# Side-chain preferences of a nanobody modelled against YdfG

A tyrosine set in a helix, with loops and strand ends gathered around it, distinguishes the site examined on the NADP-dependent 3-hydroxy acid dehydrogenase YdfG. The binder was a 119-residue nanobody (VHH). All structures were computed, and each rise or fall in binding was a prediction that no experiment checked.

Target sequence: MTSTTTPPQTSTETSTDTSATGRTGLGTVLITGGSSGLGAATVQAVLAAGGTPLVLDLARPSADLPEGAYAEVDLSDPRAAEQAVRDVVEANGGRLDGVLTAAGIDFPAPLDGIDGPSWEKIVMVNLFGTAAVARAALPYLKASHGRIVTVASTLGIKAVGDATAYCASKFGVVGFTRSLAAETAGQIGVTLLIPGGMHTHFFDDRDAQYKPGADAVLNRPEDTAAAVVFALSQPAGCEVRELVVASSVETSWP

Starting nanobody: QVQLAETGGGLVQPGGARTLSCAASESVSSMYAMGWYRQAPGKPRELVAEILDDGDAKYGDSLKGRFTISRDNAANTVNLQMNNLAPEDTALYYCNALREIAMELYDYWGQGTQVTVSS

Folding the sequences together gives this model.
């Protein structure tokens, strides 16, 4: 009786499959608003997935990024935003695989209680800044068959009072994104992200007794960022078109 | 900052009715949701009622049918009609508002108004 030992049949780690038009890994991902909230959480999620985040924000990100991976820019200036995209991409190898346009501002007020420049700045940052970044990124994304995720809001689908500029800007992002998806079909991936309410700050201990009840668990920005990474990571030929990420207890939409 | 002011508390006889009102320093139509919570001594805070921007309302399990929440845009208030009150309804009642600003959800709370049901 001979005892034979079959050599172990181990598959070594194989590279992730790619299609003729596909991608492997996240690559280089540009994130506007990357110094806070969803943007900052996405910087961390990209790093954890082995990608290279590039940040556009007025404020410095807290993440420890290589020199040249952050550019200070005011997204209410569309030409500066376009130039900042080109500069930061070229300083980091000239390739761009993903974009998240998470920058946004708001100043809640009735229409007759907000000054004109403040009203206009909300639209400039949220809508024109999104368009400017997407416009400048588009040649790079076409070259890489990359993906862009834009960020609307539940206030881009339904409206509340004291939010005319914010709602206009976020409804505009919905229309912008759907039109971009139609005109770039087969060339890049385009995802509309509609986040529900998130808690992006820790509650103060003095306010603990006033927190929502036990069933008021709201999404953390890290949970929404995981969905962004999922959308950016789809294989060639598969595209997440629209993505709603909300707390499981949120019943107001949808 | 949104400031919330509750009124309408006080002493009430068992079986009685009472309406609580919450006035807001900002438009109630700008809120993602508004609601009422209550806390009896030694007990956790619990949901009484919540009204969403589209008018849909939710109630605590034991309170459906006796309590009604409504929004009055003209008065800029959110109101809680309480019927058939019992000693178990004795609590400090808090108004709450949720507002979305730049994709962040913020909680605002009033100081509370005491409802005491006695025999």
């Amino acid at each position: 009786m001979t005892s034979t030992t079959t050599p172990p049949q181990t598959s070594t780690e194989t590279s992730t499959d790619t299609s003729a038009t596909g991608r492997t890994g996240l690559g280089t991902v540009l994130i506007t608003g990357g110094s806070s909230g969803l943007g900052a959480a996405t910087v961390q999620a990209v790093l954890a997935a082995g990608g290279t985040p590039l940040v556009l924000d007025l404020a410095r990100p807290s993440a420890d990024l290589p020199e040249g991976a952050y550019a200070e820019v005011d997204l209410s200036d569309p030409r500066a935003a376009e130039q900042a995209v080109r500069d930061v991409v070229e300083a980091n190898g000239g390739r761009l695989d993903g974009v998240l346009t998470a920058a946004g501002i708001d100043f809640p007020a009735p229409l007759d209680g907000i000054d004109g420049p403040s009203w206009e700045k909300i639209v400039m940052v949220n809508l024109f800044g999104t368009a400017a970044v997407a416009r400048a990124a588009l040649p790079y994304l076409k070259a890489s068959h990359g993906r862009i995720v834009t960020v609307a809001s539940t206030l881009g689908i339904k409206a509340v009072g004291d939010a005319t500029a914010y709602c206009a800007s976020k409804f505009g992002v919905v229309g912008f994104t759907r039109s971009l998806a139609a005109e770039t079909a087969g060339q890049i991936g385009v995802t509309l992200l509609i986040p529900g309410g998130m808690h992006t700050h820790f509650f103060d201990d003095r306010d603990a007794q006033y927190k929502p009840g036990a069933d008021a668990v709201l999404n953390r920005p890290e949970d929404t960022a995981a969905a962004v990474v999922f959308a950016l990571s789809q294989p060639a030929g598969c595209e997440v078109r629209e993505l709603v990420v909300a707390s499981s207890v949120e019943t107001s939409w949808p | 900052q949104v400031q919330l002011a509750e009124t309408g508390g006080g002493l009430v006889q068992p079986g009685g009715a009472r309406t609580l009102s919450c006035a807001a320093s900002e438009s109630v139509s700008s809120m993602y949701a508004m609601g009422w919570y209550r806390q009896a001594p030694g007990k956790p805070r619990e949901l009484v009622a919540e009204i969403l921007d589209d008018g849909d309302a939710k109630y605590g399990d034991s309170l459906k049918g006796r309590f009604t929440i409504s929004r009055d845009n003209a008065a800029n208030t959110v109101n809680l009609q309480m019927n058939n009150l019992a000693p178990e309804d004795t609590a400090l009642y808090y108004c709450n508002a949720l507002r979305e600003i730049a994709m962040e959800l913020y909680d605002y709370w009033g100081q509370g108004t005491q409802v005491t049901v006695s025999s």

Residues are numbered sequentially along each chain rather than by an antibody scheme. In the starting model, the nanobody's CDR3 loop reached the tyrosine, target Y166, while CDR1 lay by target G161 and D162, and CDR2 by target K158 and S252. Each variant was made from, and compared with, the best design so far, called the parent. All mutations were in the nanobody.

## The CDR1 edge and the CDR3 tip

The first variant combined E26R and S27K in CDR1, and it came out behind in the prediction. In the parent, E26 had no lasting contact and S27 only grazed target D162. Positive charge near that aspartate might have seemed attractive, but the variant could not be placed reliably on the target, so its contacts offered no explanation.

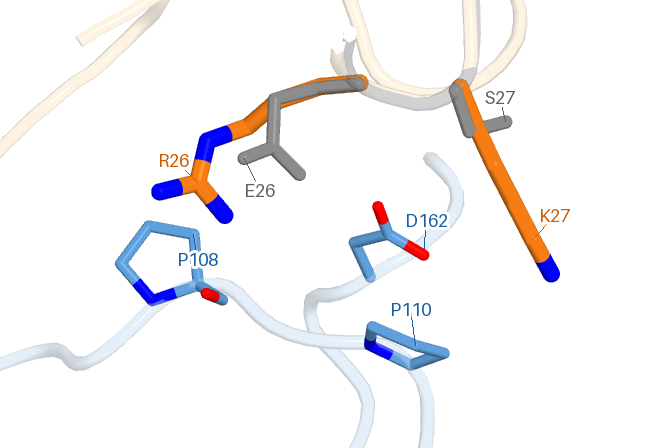
E26R and S27K, laid onto the parent's pose near target P108, P110 and D162, with old side chains in gray, new ones in orange and target residues in blue. In every panel, a dashed line is a polar contact in that particular model; the discussion ignores those that don't recur across predictions.

With M103N and L105M in CDR3, predicted affinity was higher. M103 had rested against target V151 and P195 while its backbone hydrogen-bonded to target Y166. Asparagine kept the P195 and Y166 contacts and added hydrogen bonds to target S153, the Y166 side chain and the backbones of A152 and M198. M105, like the leucine, lay on target G197 and bonded backbone to backbone with M198, although it lost L218 in this model. Nanobody E50 also gained a hydrogen bond to target T251. A small amide plausibly suited a pocket lined with polar groups, but the two mutations could not be credited separately. Both were carried forward.

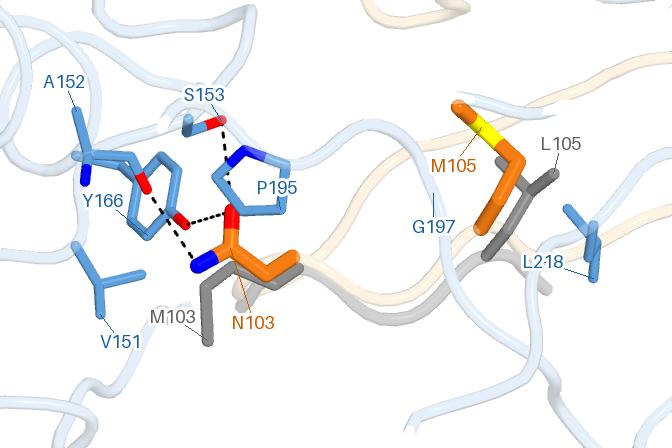
M103N and L105M among target V151, A152, S153, Y166, P195, G197 and L218.

## CDR2 and its surroundings

D53M, in CDR2, came out ahead in the prediction and was retained. The aspartate had formed a salt bridge with target K158 and touched V160, whereas methionine lay against target L155, K158 and V160. The pose shifted, the bond from nanobody E50 was lost, and nanobody D54 took over the salt bridge. The gain probably came from covering a nonpolar patch, including the lysine's hydrocarbon stem, while a neighbour still paired with the charge.

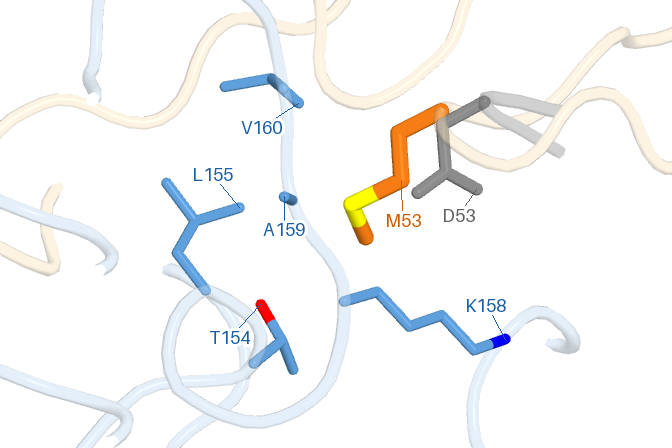
D53M beside target L155, K158 and V160.

Pairing S30A in CDR1 with D54G in CDR2 lowered predicted affinity. Alanine touched target D162 as serine had, but glycine gave up the salt bridge to target K158 and made no lasting contact. That loss was the likelier cause, though it was not isolated.

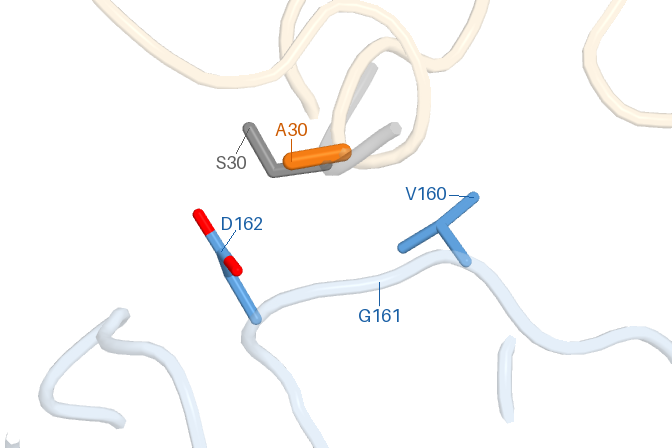
S30A near target V160, G161 and D162.

The variant carrying S29Y in CDR1 and K58R in CDR2 fell behind in the prediction. Position 29 kept its backbone hydrogen bond to target G161, and arginine reproduced the lysine's hydrogen bond and packing with target T251. The larger side chains found no new partners, and the contacts did not explain the decline.

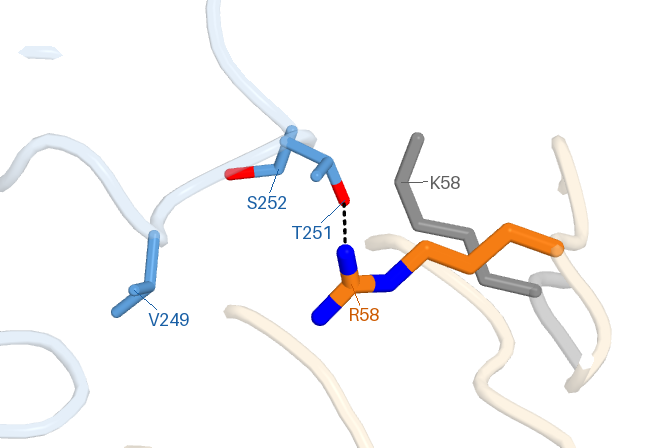
K58R near target V249, T251 and S252.

When S29Y was instead combined with E104Q in CDR3, predicted affinity was again lower. The backbone bond to target G161 persisted, and glutamine rested on target T200 just as glutamate had. The shared tyrosine was a possible culprit in both variants, but it was never tested alone.

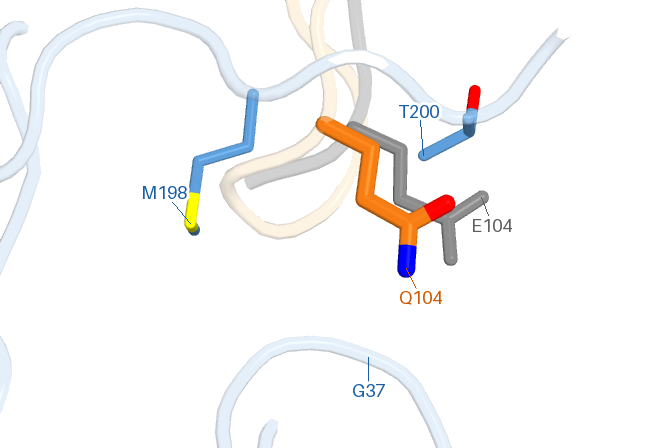
E104Q with target G37, M198 and T200.

L52E in CDR2, together with R99N in CDR3, came out far behind in the prediction. L52 had lain against target S252, while R99 by this stage only brushed target P108. No dependable pose emerged for the variant, leaving it unclear whether the lost nonpolar contact, the shift towards negative charge or a change in loop shape was responsible.

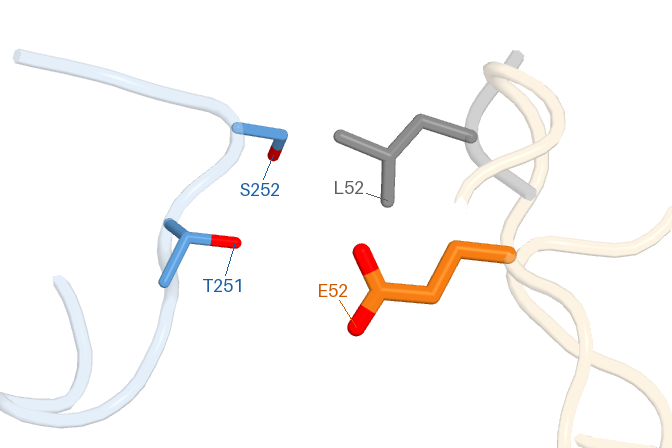
L52E next to target T251 and S252.

## The flanks of CDR3

Predicted affinity was lower for A102F in CDR3. The alanine had sat against target I105; the ring instead met target A103, G104 and Y166. The pose shifted, and nanobody N103 regained contact with target P195. The extra contacts brought no net benefit, suggesting that the ring was accommodated only by displacing the loop.

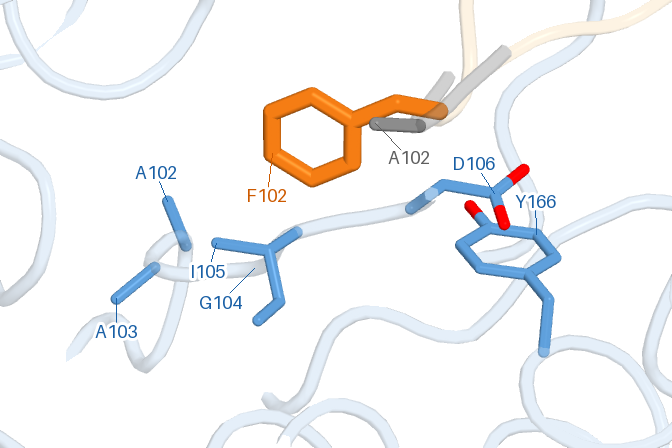
Nanobody A102F beside target A103, G104, I105 and Y166.

A variant with L52D in CDR2 and D107Y in CDR3 came out ahead in the prediction and became the parent. Aspartate preserved the leucine's contact with target S252, while position 107 moved from target H199 to L218. Laying an aromatic ring on leucine, and removing an acid from the vicinity of target D204 and D207, could both have helped, although L52D may also have contributed. Nanobody N103 lost its side-chain hydrogen bonds to target S153 and Y166, so these appeared dispensable.

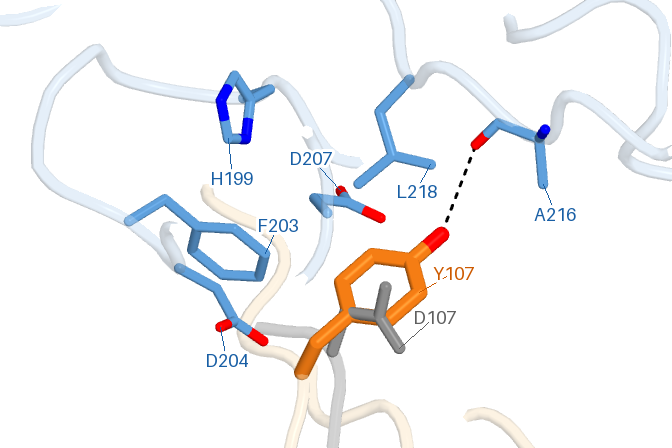
D107Y among target H199, F203, D204, D207 and L218.

M53S in CDR2 with E100H in CDR3 gave lower predicted affinity. Serine bonded to the backbone of target A159 and still touched V160, but no longer covered K158. Histidine kept the glutamate's contacts with target T154 and L155, exchanging the hydrogen bond to S153 for packing and a backbone bond at G197. Nanobody Y32 gained contact with target L155 and K158, and nanobody D52 left target S252 to replace D54 in the salt bridge. Losing the methionine's nonpolar cover or the glutamate's bond to S153 could each have been costly.

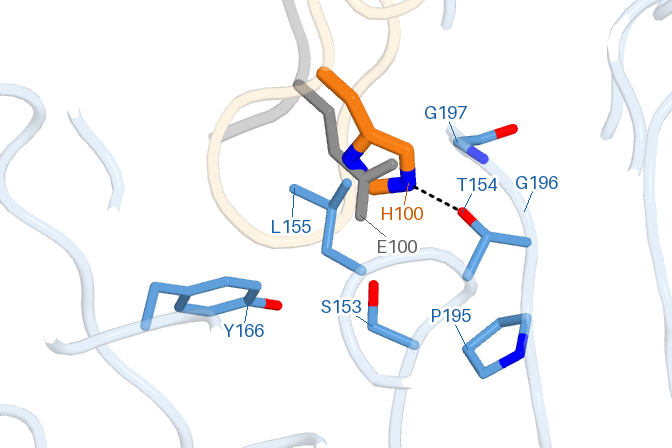
E100H near target S153, T154, L155 and G197.

A102F was tried again on the newer parent and once more finished behind in the prediction. The ring exchanged target I105 for G104 and Y166, and nanobody N103 lost its hydrogen bonds to Y166 and the backbone of target A152. Bulk here appeared to unseat the neighbouring residue.

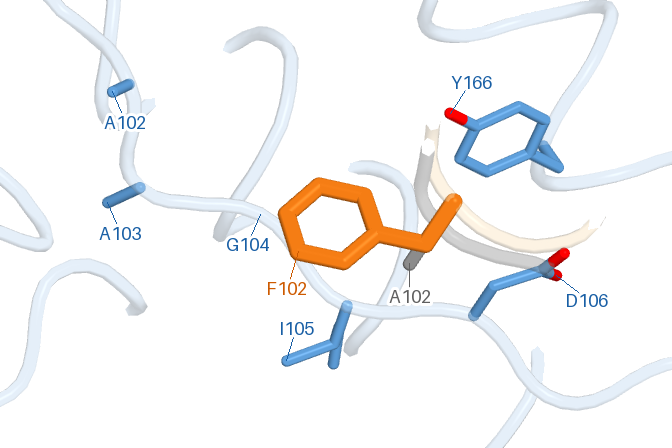
Nanobody A102F with target G104, I105 and Y166.

## The polar rim and the pocket floor

Y32F in CDR1 and Y106F in CDR3 left predicted affinity about level, and the parent was kept. F32 still lay on target T154 and E250 but could not hydrogen-bond to the latter, and F106 lost the tyrosine's contact with target F203. Neither hydroxyl seemed essential, unless the two effects cancelled.

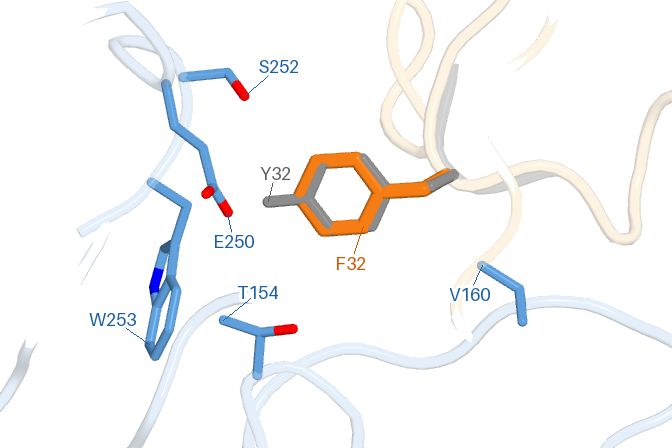
Y32F beside target T154 and E250.

N103S, at the tip of CDR3, came out behind in the prediction. Serine kept the backbone bond to target Y166 and added one from its side chain, but the links to the backbones of target A152 and M198 disappeared. New contacts of nanobody Y107 with target P212, and of nanobody W109 with target K211 and G213, did not compensate. Serine was probably too short to bridge the pocket as asparagine had.

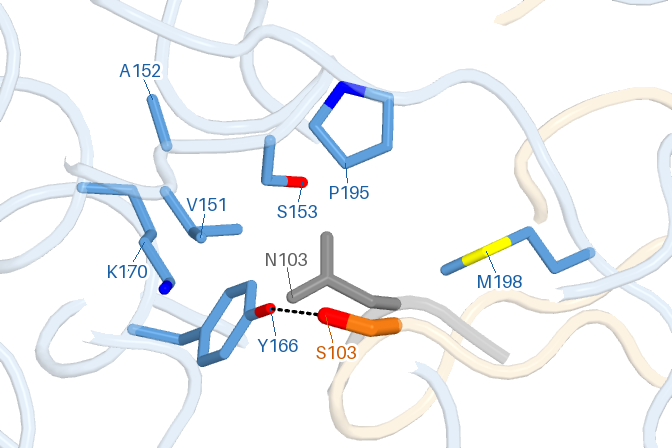
N103S among target A152, S153, Y166 and M198.

Predicted affinity was far lower with D54W in CDR2 and E104N in CDR3. Tryptophan spread across target K158, S252 and P254 at the expense of the salt bridge, while asparagine kept the contact with target T200 and added a hydrogen bond to it. As with D54G, the missing charge pair was the most evident loss, but a second mutation again prevented firm attribution.

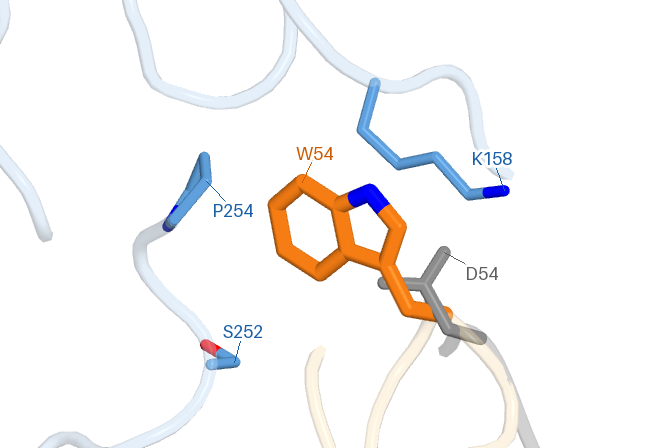
D54W against target K158, S252 and P254.

Y32R in CDR1, combined with Y108E in CDR3, landed far behind in the prediction. Arginine replaced the ring's packing on target T154 and E250 with a hydrogen bond and a salt bridge, respectively. Position 108 had no lasting contact in either form. Nanobody N103 gained a bond to target Y166 but lost those to A152 and M198. Since the variant with F32 had held level, the ring may have mattered more than polar bonding, though Y108E could also have disturbed CDR3.

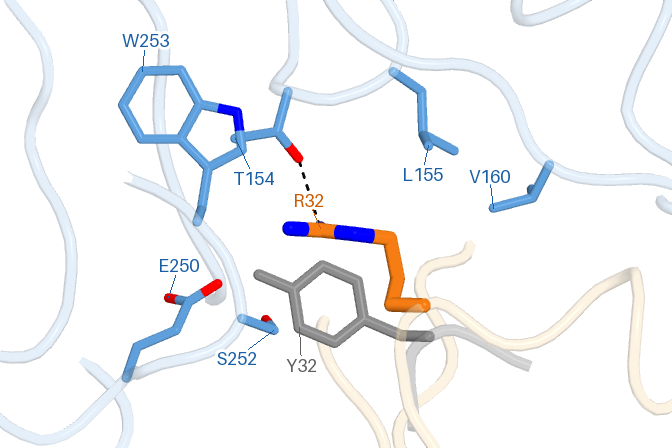
Y32R near target T154 and E250.

The CDR2 mutation D56R made little difference to predicted affinity and was not carried forward. The aspartate had no lasting contact, and arginine brought a like charge close to target K158. Nanobody E104 and Y106 meanwhile gained contacts with target H201, which may have offset any repulsion.

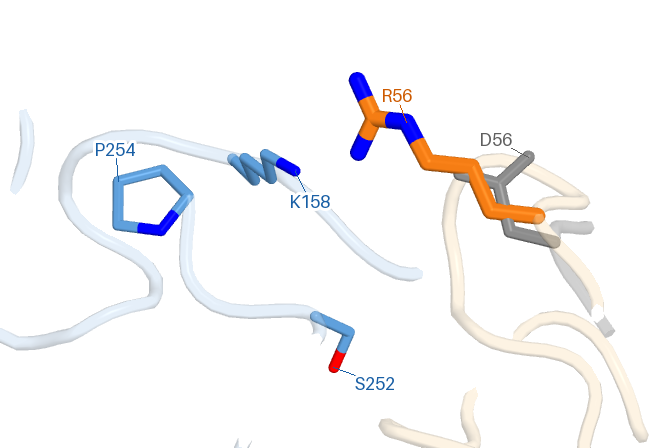
D56R near target K158, S252 and P254.

A102K in CDR3 lowered predicted affinity. Lysine retained the contact with target I105 and reached G104, but its charge found no partner. Nanobody K58 gained a hydrogen bond to target T251, and nanobody N103 a contact with target P195, without rescuing the variant. As with phenylalanine, the space probably suited a smaller side chain.

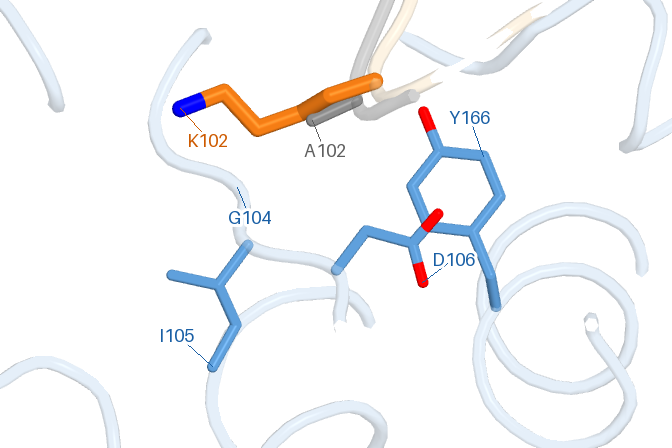
Nanobody A102K beside target G104, I105, D106 and Y166.

## The interface as a whole

The best design carried L52D, D53M, M103N, L105M and D107Y. It came out far ahead of the starting nanobody in the prediction, with an interface modelled at moderate confidence.

Final nanobody: QVQLAETGGGLVQPGGARTLSCAASESVSSMYAMGWYRQAPGKPRELVAEIDMDGDAKYGDSLKGRFTISRDNAANTVNLQMNNLAPEDTALYYCNALREIANEMYYYWGQGTQVTVSS

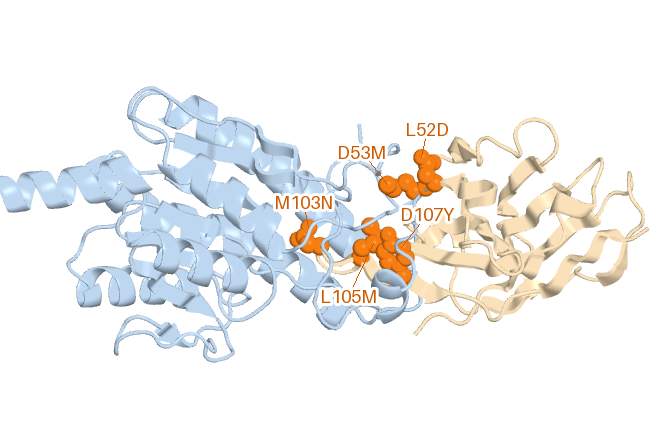
The final complex, with the target in pale blue, the nanobody in pale orange and side chains that differ from the start as orange spheres.

The predictions favored a CDR3 anchored beside target Y166: a small alanine at 102 against target I105, and asparagine rather than serine at 103, linking target A152, Y166 and M198. Nanobody E100 bonded to target S153 and T154, while M105 and Y107 covered target L218, although none of these three was tested alone. In CDR2, they favored nonpolar methionine at 53 over target K158 and V160 and, less certainly, an acid at 54 to pair with that lysine. In CDR1, they appeared to favor an aromatic ring at 32 against target T154 and E250, with or without a hydroxyl.

The clearest changes to avoid were enlarging nanobody position 102 and shortening 103. Paired mutations also counselled against removing the acid at 54, replacing the ring at 32 with arginine, or placing tyrosine at 29. New contacts seldom improved the prediction when they displaced the interactions at target K158 or in the Y166 pocket.